The target is a HEPN domain-containing protein from Chromatiaceae: MSLNKNASGGRRRYIGQAVKDGCYMSNHNAQAQALMIAGQRDDLTFHLLRESGKAPLESMGFHAQQASEKFIKAVLVIHGIIFERTHDLTVLAALCLAHDIRVPIGKNALRILNYFAVQFRYETCSVKMIEQSEMAAIVETLKSWAEQEIACFIKK

The starting binder is a nanobody, numbered sequentially along its chain: QVQLVESGGGMVQPGGSLRLSCAASGFTFSIYGMSWVRRAPGKGPEWVSTIGDDGGNTYYADSVKGRFTISRDNAKNTLYLQMNSLKPEDTALYYCARQDFDGNSGPTLKHWGQGTQVTVSS

Predicted structure:
Amino acid sequence: MSLNKNASGGRRRYIGQAVKDGCYMSNHNAQAQALMIAGQRDDLTFHLLRESGKAPLESMGFHAQQASEKFIKAVLVIHGIIFERTHDLTVLAALCLAHDIRVPIGKNALRILNYFAVQFRYETCSVKMIEQSEMAAIVETLKSWAEQEIACFIKK
Amino acid sequence: QVQLVESGGGMVQPGGSLRLSCAASGFTFSIYGMSWVRRAPGKGPEWVSTIGDDGGNTYYADSVKGRFTISRDNAKNTLYLQMNSLKPEDTALYYCARQDFDGNSGPTLKHWGQGTQVTVSS
């Protein structure tokens, strides 16, 4: 009998909240960690492109956006929050806020990164809206925040 | 090089009003949260107010709620503080500060202007 199917899976909620919560948290934990790993790959790619000194801002921005997206999603997943498939960082951040989870990056910063996502690249704006070092700071802030949120949740 | 230049300070009587401005340059103003911090004579820095990068989220110290209004104009790279119903305890050097992306400890205030003096006395 599958534990994911039965309300009696709540036996773990009754007998040992830690055991049931641990099992349930293991599934969310595994999913959150998978997102963190994927985001860290995009973060690595962003930094390698940046270190090359030859990458276009658009290429670096794409990977910065992808890393940021995965880090925010990892926090949503560890909290068990269901979200629609999207690349829109502002939608993901608003969902965090609706559950009293503050994302430490402002709405405009996230909106600017959205321009680098594939589904938002139909716009022809050529104005440089953000520096590479600012992208790096945003990604690092979201990575550290996601690590802290996940660590605090598992510790409970 | 981050530059923050405050202006609009002066002397006012209790109950008066002032509007402070902070001109920002050397960075992409519209992606940073901004704060006002004040330092009264002989005291350490006191956080006054914070505004999010799009102007949407505002926060105030309890001592100034209802009297002060923080705002920003991202097109002009300018931060504002409207101060109404001023009290003698509002006397301080007021600084504009940028919230840095810190990664590990949340927003920190590492870039400050020179400050503008506000003096409230009868």
């Amino acid at each position: 009998m599958s534990l994911n199917k039965n309300a009696s899976g709540g036996r773990r909620r009754y007998i040992g909240q830690a055991v049931k919560d641990g099992c349930y948290m293991s599934n969310h934990n595994a999913q959150a960690q998978a997102l963190m790993i994927a985001g860290q790959r995009d973060d690595l790619t962003f930094h390698l492109l940046r270190e090359s000194g030859k990458a276009p801002l658009e290429s670096m921005g794409f990977h910065a956006q992808q890393a940021s997206e995965k880090f925010i999603k990892a926090v949503l997943v560890i909290h068990g929050i269901i979200f629609e498939r999207t690349h829109d960082l502002t939608v993901l951040a608003a969902l965090c806020l609706a559950h009293d989870i503050r994302v430490p990056i402002g709405k405009n910063a996230l909106r600017i990164l959205n321009y680098f996502a594939v589904q938002f690249r139909y716009e022809t704006c050529s104005v440089k809206m953000i520096e590479q070092s600012e992208m790096a700071a945003i990604v690092e802030t979201l990575k550290s925040w996601a690590e802290q949120e996940i660590a605090c949740f598992i510790k409970k | 090089q981050v530059q923050l230049v405050e202006s609009g300070g002066g002397m006012v009587q209790p109950g008066g009003s002032l509007r402070l401005s902070c001109a920002a340059s050397g960075f992409t103003f519209s992606i940073y949260g901004m704060s006002w911090v004040r330092r009264a004579p002989g005291k350490g820095p006191e956080w006054v107010s914070t505004i999010g990068d799009d102007g949407g989220n505002t926060y105030y110290a309890d001592s100034v709620k209802g009297r002060f209004t923080i705002s920003r104009d991202n097109a002009k790279n300018t931060l504002y503080l409207q101060m109404n119903s001023l009290k003698p305890e509002d006397t301080a050097l007021y600084y504009c500060a940028r919230q840095d992306f810190d990664g590990n400890s949340g927003p920190t205030l590492k870039h400050w202007g020179q400050g503008t003096q506000v003096t409230v006395s009868s």

All structures and binding effects here are predictions rather than measurements, and they may be mistaken.

With Ile31Ser+Asp102Tyr installed, the nanobody is predicted to be a far inferior binder to the starting design. Ile31, in CDR1, rests against the target's Ala109, Ile130 and Glu134, while Asp102, in CDR3, only grazes the target's Thr141. The mutant cannot be placed reliably on the target. A small, polar serine would give up much of the isoleucine's hydrophobic contact, but either mutation could be responsible.

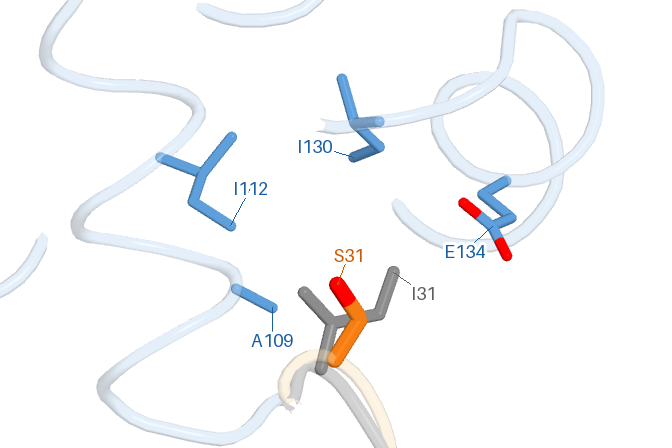
Ile31Ser is overlaid on the earlier pose, with the old side chain gray, the new one orange, and target residues Ala109, Ile112, Ile130 and Glu134 blue. Only one of the repeated predictions is pictured each time, with dashes for its possible hydrogen bonds; some don't hold up in repeat predictions, and the text doesn't count them.

Checked in silico, Ile31Val looks like a major downgrade. Valine keeps the branched, hydrophobic character of isoleucine and is only one carbon smaller, yet no convincing complex emerges. This suggests that the target's patch around Ala109 and Ile130 needs the full reach of isoleucine, and that being nonpolar is not enough.

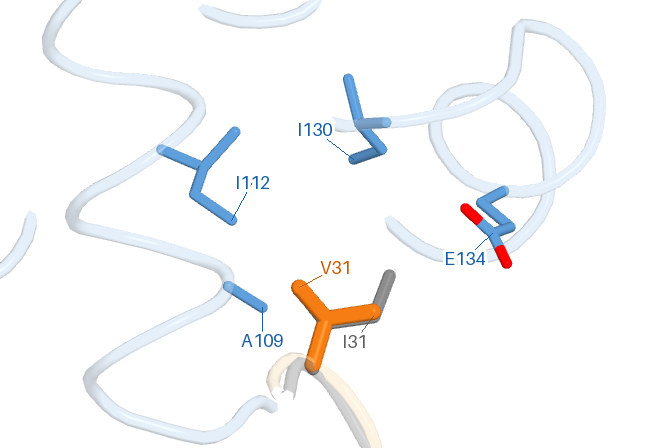
Ile31Val is shown on the earlier pose beside the target's Ala109, Ile112, Ile130 and Glu134.

Carrying Asp53Gln+Gly103Tyr, the nanobody is expected to bind far more weakly than the starting design. Asp53, in CDR2, lies against the target's Gly106 and Asn108 and hydrogen-bonds to the backbone of Lys107, Asn108 and Ala109, where a helix begins. Such a site has exposed amide groups that suit a short, negative side chain, whereas glutamine is longer and neutral. Tyrosine meanwhile adds bulk where CDR3's Gly103 brushes the target's Thr141. The mutant has no dependable pose, and the two effects cannot be separated.

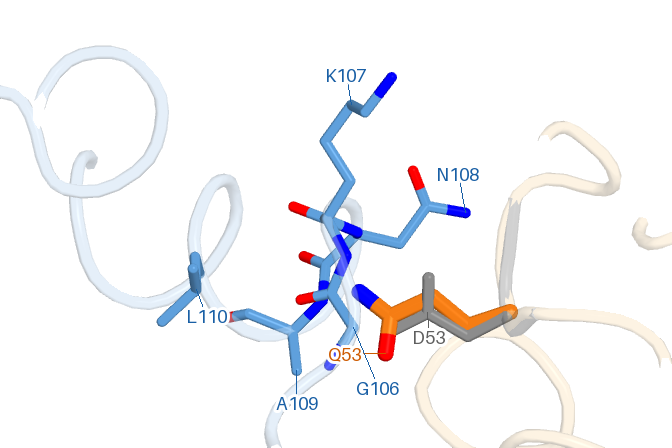
Asp53Gln is laid onto the earlier pose next to target residues Gly106 through Leu110.

If Gly103Leu+Asn104Asp goes ahead, the starting design is predicted to remain much the better binder. Both original CDR3 residues make only glancing contact, Gly103 with the target's Thr141 and Asn104 with its Ser144 and Gln148. Those contacts hardly explain why the mutant lacks a clear binding position, though added bulk or charge beside this helix might contribute.

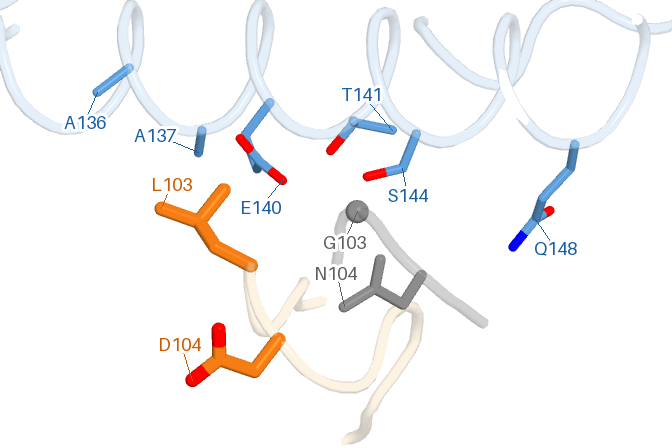
Gly103Leu+Asn104Asp appears on the earlier pose with target residues including Glu140, Thr141, Ser144 and Gln148.

Swap in Phe101Tyr+Gly103Asp and the modelled binding ends up far weaker. Phe101, in CDR3, sits on a largely nonpolar surface formed by the target's Ile105, Ala137, Ile138 and Thr141. Tyrosine adds a hydroxyl that could be costly to bury there, and aspartate brings a charge close to the same Thr141. With no trustworthy structure for the pair, neither can be singled out.

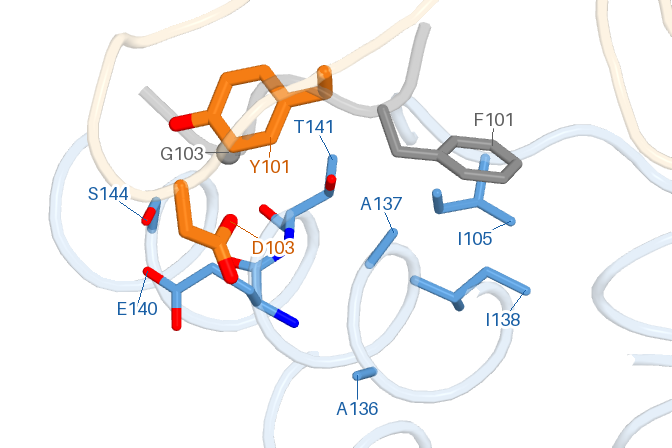
Phe101Tyr+Gly103Asp is set on the earlier pose among target residues including Ile105, Ala137, Ile138 and Thr141.

With Asp53Gly+Asn104Thr installed, the prediction is for a greatly inferior binder. Glycine deletes the carboxylate that holds the target's backbone from Lys107 to Ala109, while threonine alters only a light touch on the target's Ser144 and Gln148. The mutant finds no settled pose. The lost hydrogen bonds seem the likelier cause, although a paired change cannot prove it.

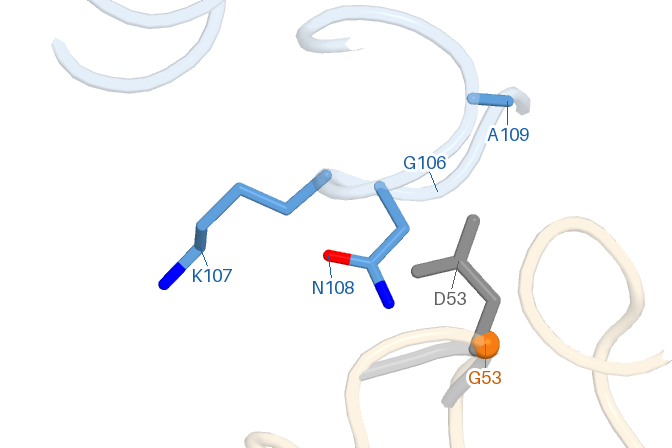
Asp53Gly is overlaid on the earlier pose beside target residues Gly106 through Ala109.

Checked in silico, Asp54Glu looks like a wash. In CDR2, Asp54 leans against the target's Lys107, and glutamate does the same. Both offer a negative charge to a flexible, positive side chain, which presumably accommodates the extra length. With nothing gained, Asp54 stays.

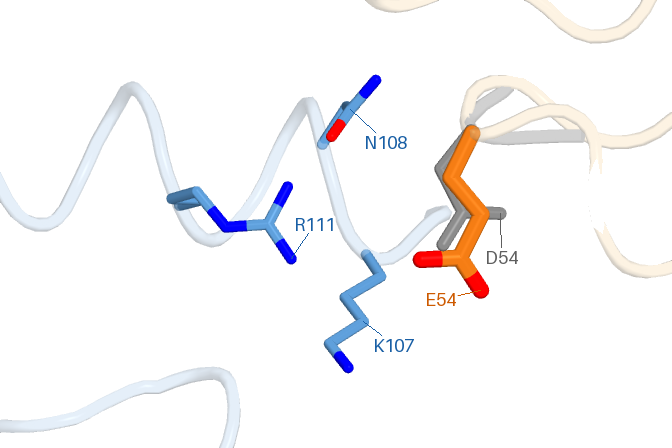
Asp54Glu is shown with the target's Lys107, Asn108 and Arg111.

Carrying Tyr32Pro+Asp53Gly, the nanobody is computed to be a much weaker binder than the starting design. Proline removes the CDR1 ring that lies against the target's Glu134 and constrains the loop's backbone, while glycine again removes the side-chain hydrogen bonds to the start of the target's helix. No reliable complex results, plausibly because two binding loops are disturbed together.

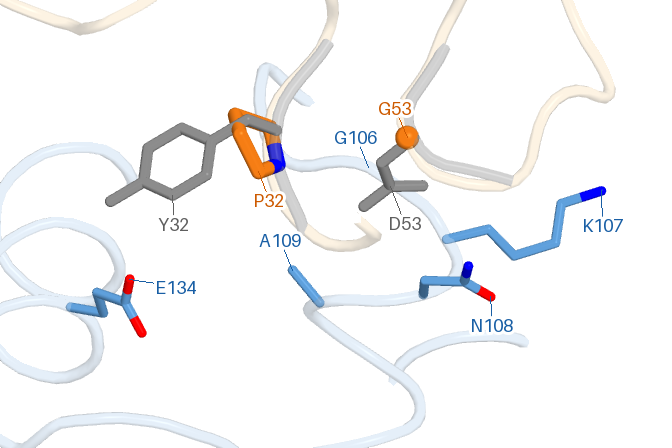
Tyr32Pro+Asp53Gly is placed on the earlier pose with the target's Glu134 and Gly106 through Ala109.

If Asp54Ser goes ahead, the starting design is expected to be the better binder by a wide margin. Serine is short and neutral, and the mutant has no well-defined pose in which to meet the target's Lys107. Since glutamate is tolerated here and serine is not, negative charge appears to matter more than exact length.

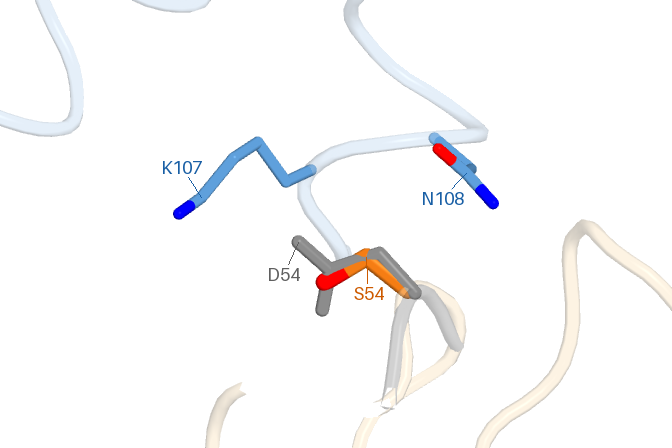
Asp54Ser is drawn on the earlier pose near the target's Lys107 and Asn108.

Swap in Tyr32Lys and the predicted binding ends up much weaker. Tyr32 lies against the target's Glu134, so a lysine might seem to offer a salt bridge, but the mutant cannot be positioned with any certainty. The broad aromatic ring may provide a fit that a flexible chain cannot, even one with a complementary charge.

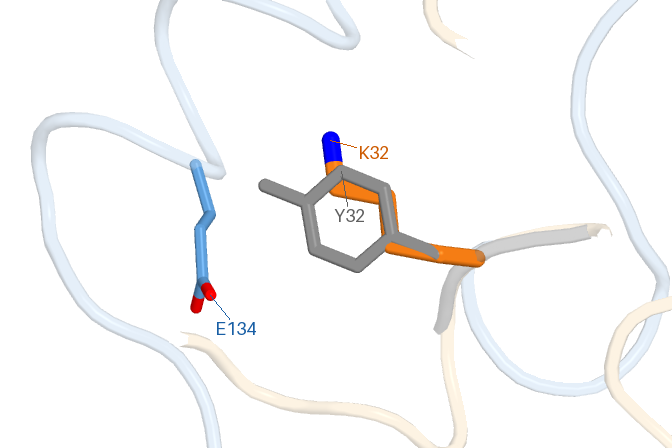
Tyr32Lys is shown with the target's Glu134.

With Gly103Asp installed alone, the nanobody is modelled as a far inferior binder. Glycine's faint contact with the target's Thr141 gives way to an uncertain pose. A carboxylate may be poorly accommodated between the target's helix and the binder's own Asp102. Because this mutation is damaging by itself, the earlier pair that includes it says little about Phe101Tyr.

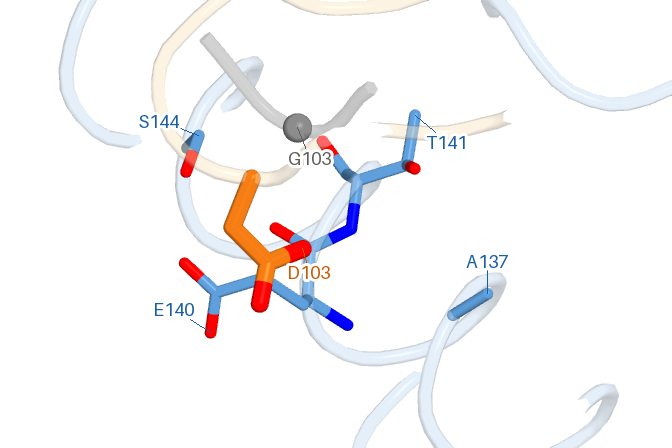
Gly103Asp is laid onto the earlier pose beside the target's Ala137, Glu140, Thr141 and Ser144.

Checked in silico, Phe101Val+Asn104Gly looks like a severe downgrade. Valine is probably too small to span the target's Ile105, Ala137, Ile138 and Thr141 as the phenyl ring does. Glycine removes a marginal contact with the target's Ser144 and Gln148 and may loosen CDR3. Either change could account for the lack of a credible complex.

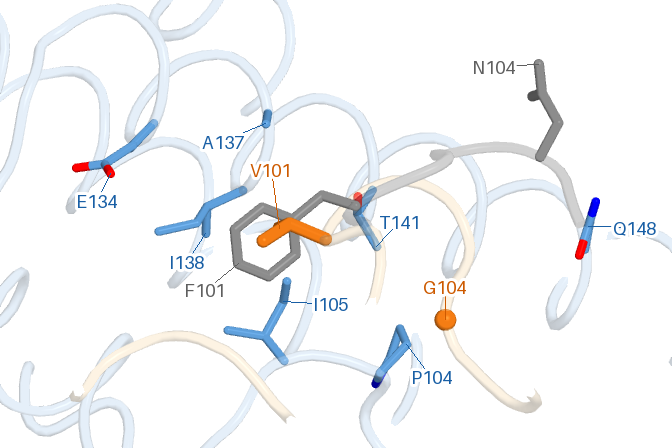
Phe101Val+Asn104Gly appears with target residues including Ile105, Ala137, Ile138, Thr141 and Gln148.

Carrying Asp53Asn, the nanobody is predicted to bind far more weakly than the starting design. Asparagine has nearly the shape of aspartate, but it loses the charge and trades a hydrogen-bond acceptor for a donor. Even this leaves the pose unresolved, which suggests that the target's backbone from Lys107 to Ala109 favors the carboxylate itself.

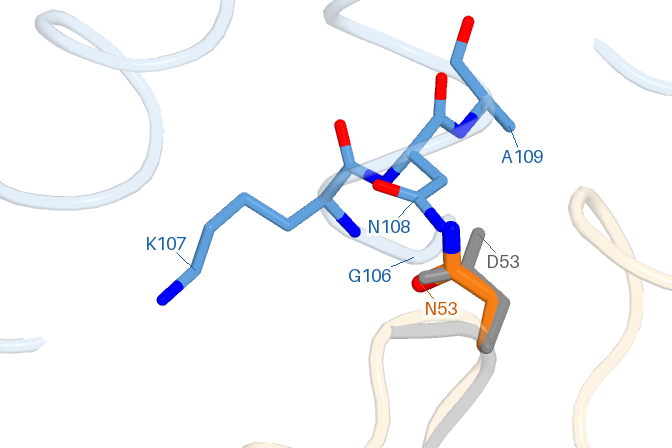
Asp53Asn is overlaid on the earlier pose with target residues Gly106 through Ala109.

If Asp102Thr+Gly103Pro goes ahead, the starting design is expected to be outperformed as a binder. Both original residues merely skim the target's Thr141. Thr102 remains peripheral, lightly touching the target's Pro104 and Thr141, but Pro103 settles against its Thr141, Ser144 and Trp145. Proline's compact, nonpolar ring suits a tryptophan neighbor and may stiffen CDR3, while removing the charge at 102 could also help. The credit belongs to the pair, and this mutant becomes the best design so far.

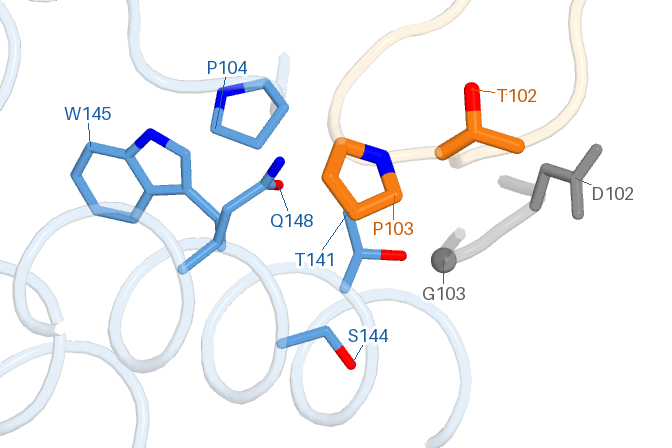
Asp102Thr+Gly103Pro is shown with the target's Pro104, Thr141, Ser144, Trp145 and Gln148, the old binder laid onto the new pose.

Swap in Thr108Val and the nanobody ends up a stronger predicted binder than the best design so far. This CDR3 position has no consistent contact with the target before or after, so the contacts do not explain the gain. Replacing a hydroxyl with a methyl might influence how the loop supports itself. Val108 is carried forward with Thr102 and Pro103.

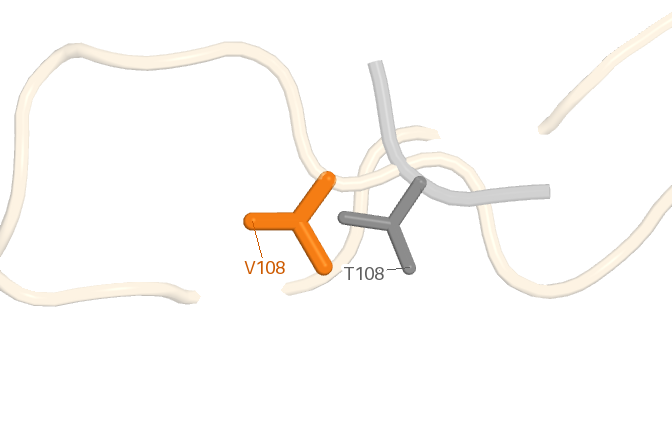
The binder's Thr108Val is shown with no target residue close enough to draw.

With Pro103Thr installed, the nanobody is computed to be roughly equivalent to the best design so far. In that design Pro103 rests on the target's Ser144, Trp145 and Gln148. Threonine keeps those contacts and adds a hydrogen bond to Gln148, whose benefit may be offset by lost rigidity or the cost of shedding water. Either compact side chain seems to fit, and proline is retained.

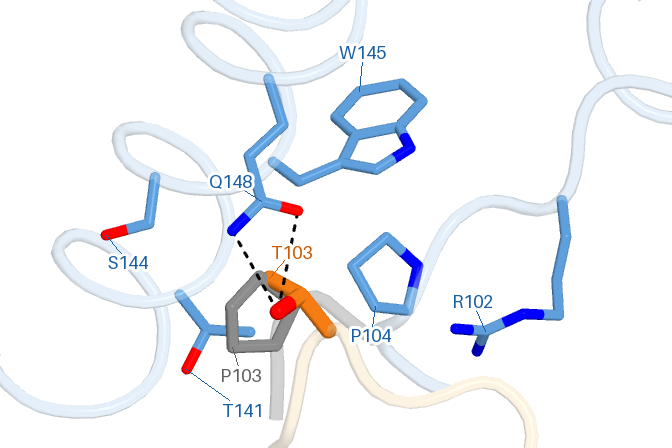
Pro103Thr appears beside target residues including Thr141, Ser144, Trp145 and Gln148.

Checked in silico, Ser30Leu+Gly52Ser looks like an upgrade on the best design so far. In CDR1, Leu30 preserves serine's backbone hydrogen bond to the target's Asn108 and adds packing against that residue. Position 52, in CDR2, makes no lasting target contact in either form, but neighboring Asp53 recovers a hydrogen bond from its own backbone to Asn108, also seen in the starting design. Added contact and a subtle adjustment of CDR2 are both plausible causes, and both mutations are kept.

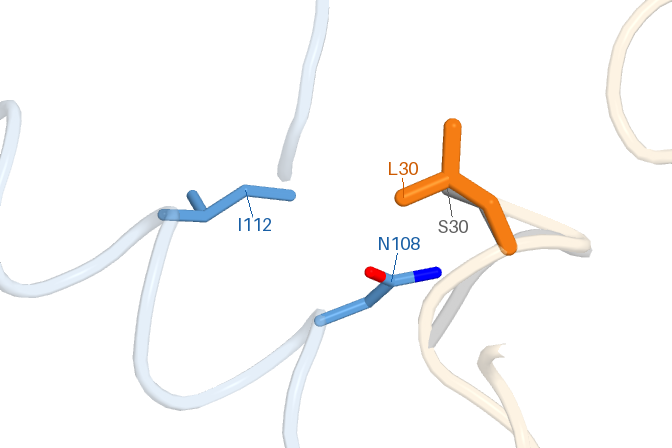
Ser30Leu is shown with the target's Asn108 and Ile112.

Carrying Asp53Lys, the nanobody is expected to be a far weaker binder than the best design so far. Lysine's long, positive side chain cannot accept the hydrogen bonds that aspartate takes from the target's backbone at Lys107 through Ala109, and the mutant has no reliable placement. Like the glutamine, glycine and asparagine mutants, it points to a need for the carboxylate, so Asp53 stays.

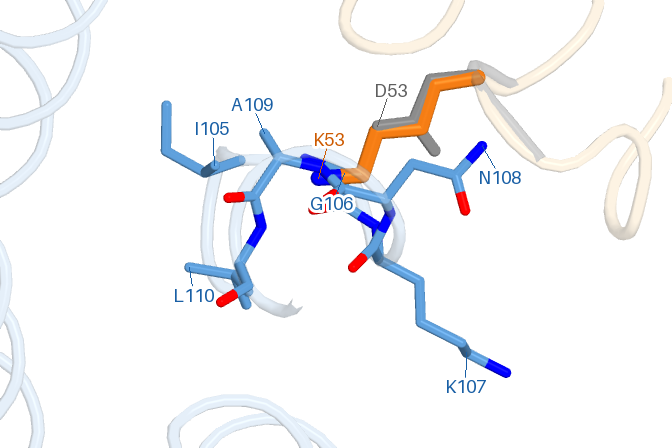
Asp53Lys is set on the earlier pose beside target residues Ile105 through Leu110.

The best design overall carries Ser30Leu+Gly52Ser+Asp102Thr+Gly103Pro+Thr108Val, has a confidently modelled interface, and is predicted to bind far better than the start: QVQLVESGGGMVQPGGSLRLSCAASGFTFLIYGMSWVRRAPGKGPEWVSTISDDGGNTYYADSVKGRFTISRDNAKNTLYLQMNSLKPEDTALYYCARQDFTPNSGPVLKHWGQGTQVTVSS

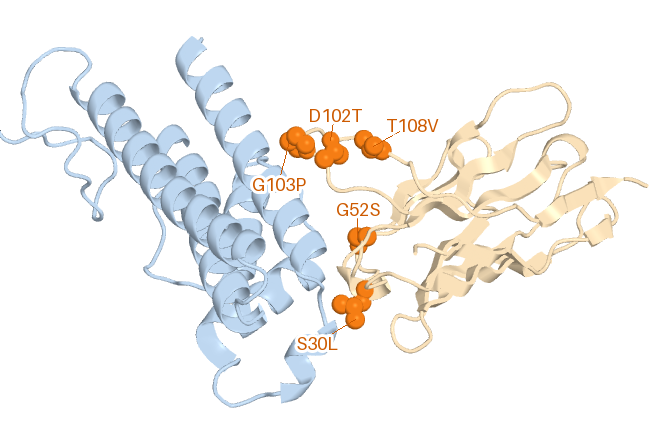
The whole final complex shows the target in pale blue and the binder in pale orange, with side chains that differ from the start as orange spheres.

For this target, the predictions favor a binder that keeps Asp53 against the start of the target's helix at Lys107 through Ala109, with an acidic residue beside it at 54, where aspartate forms a salt bridge to Lys107 in the final model. In CDR1 they favor the full hydrophobic side chain of Ile31, along with Thr28 and Tyr32, both of which end up hydrogen-bonded to the target's Glu134. In CDR3, Phe101 covers the nonpolar patch around the target's Ile105 and Ile138, although its importance is never tested alone.

The predicted gains lie around this core: a compact proline or threonine at binder position 103 facing the target's Trp145, accompanied by Thr102; Leu30 against the target's Asn108, accompanied by Ser52; and Val108, without steady target contact. The predictions argue against neutralizing or reversing the binder's charge at 53, dropping it at 54, shortening Ile31, trading Tyr32 for lysine, or placing aspartate at 103.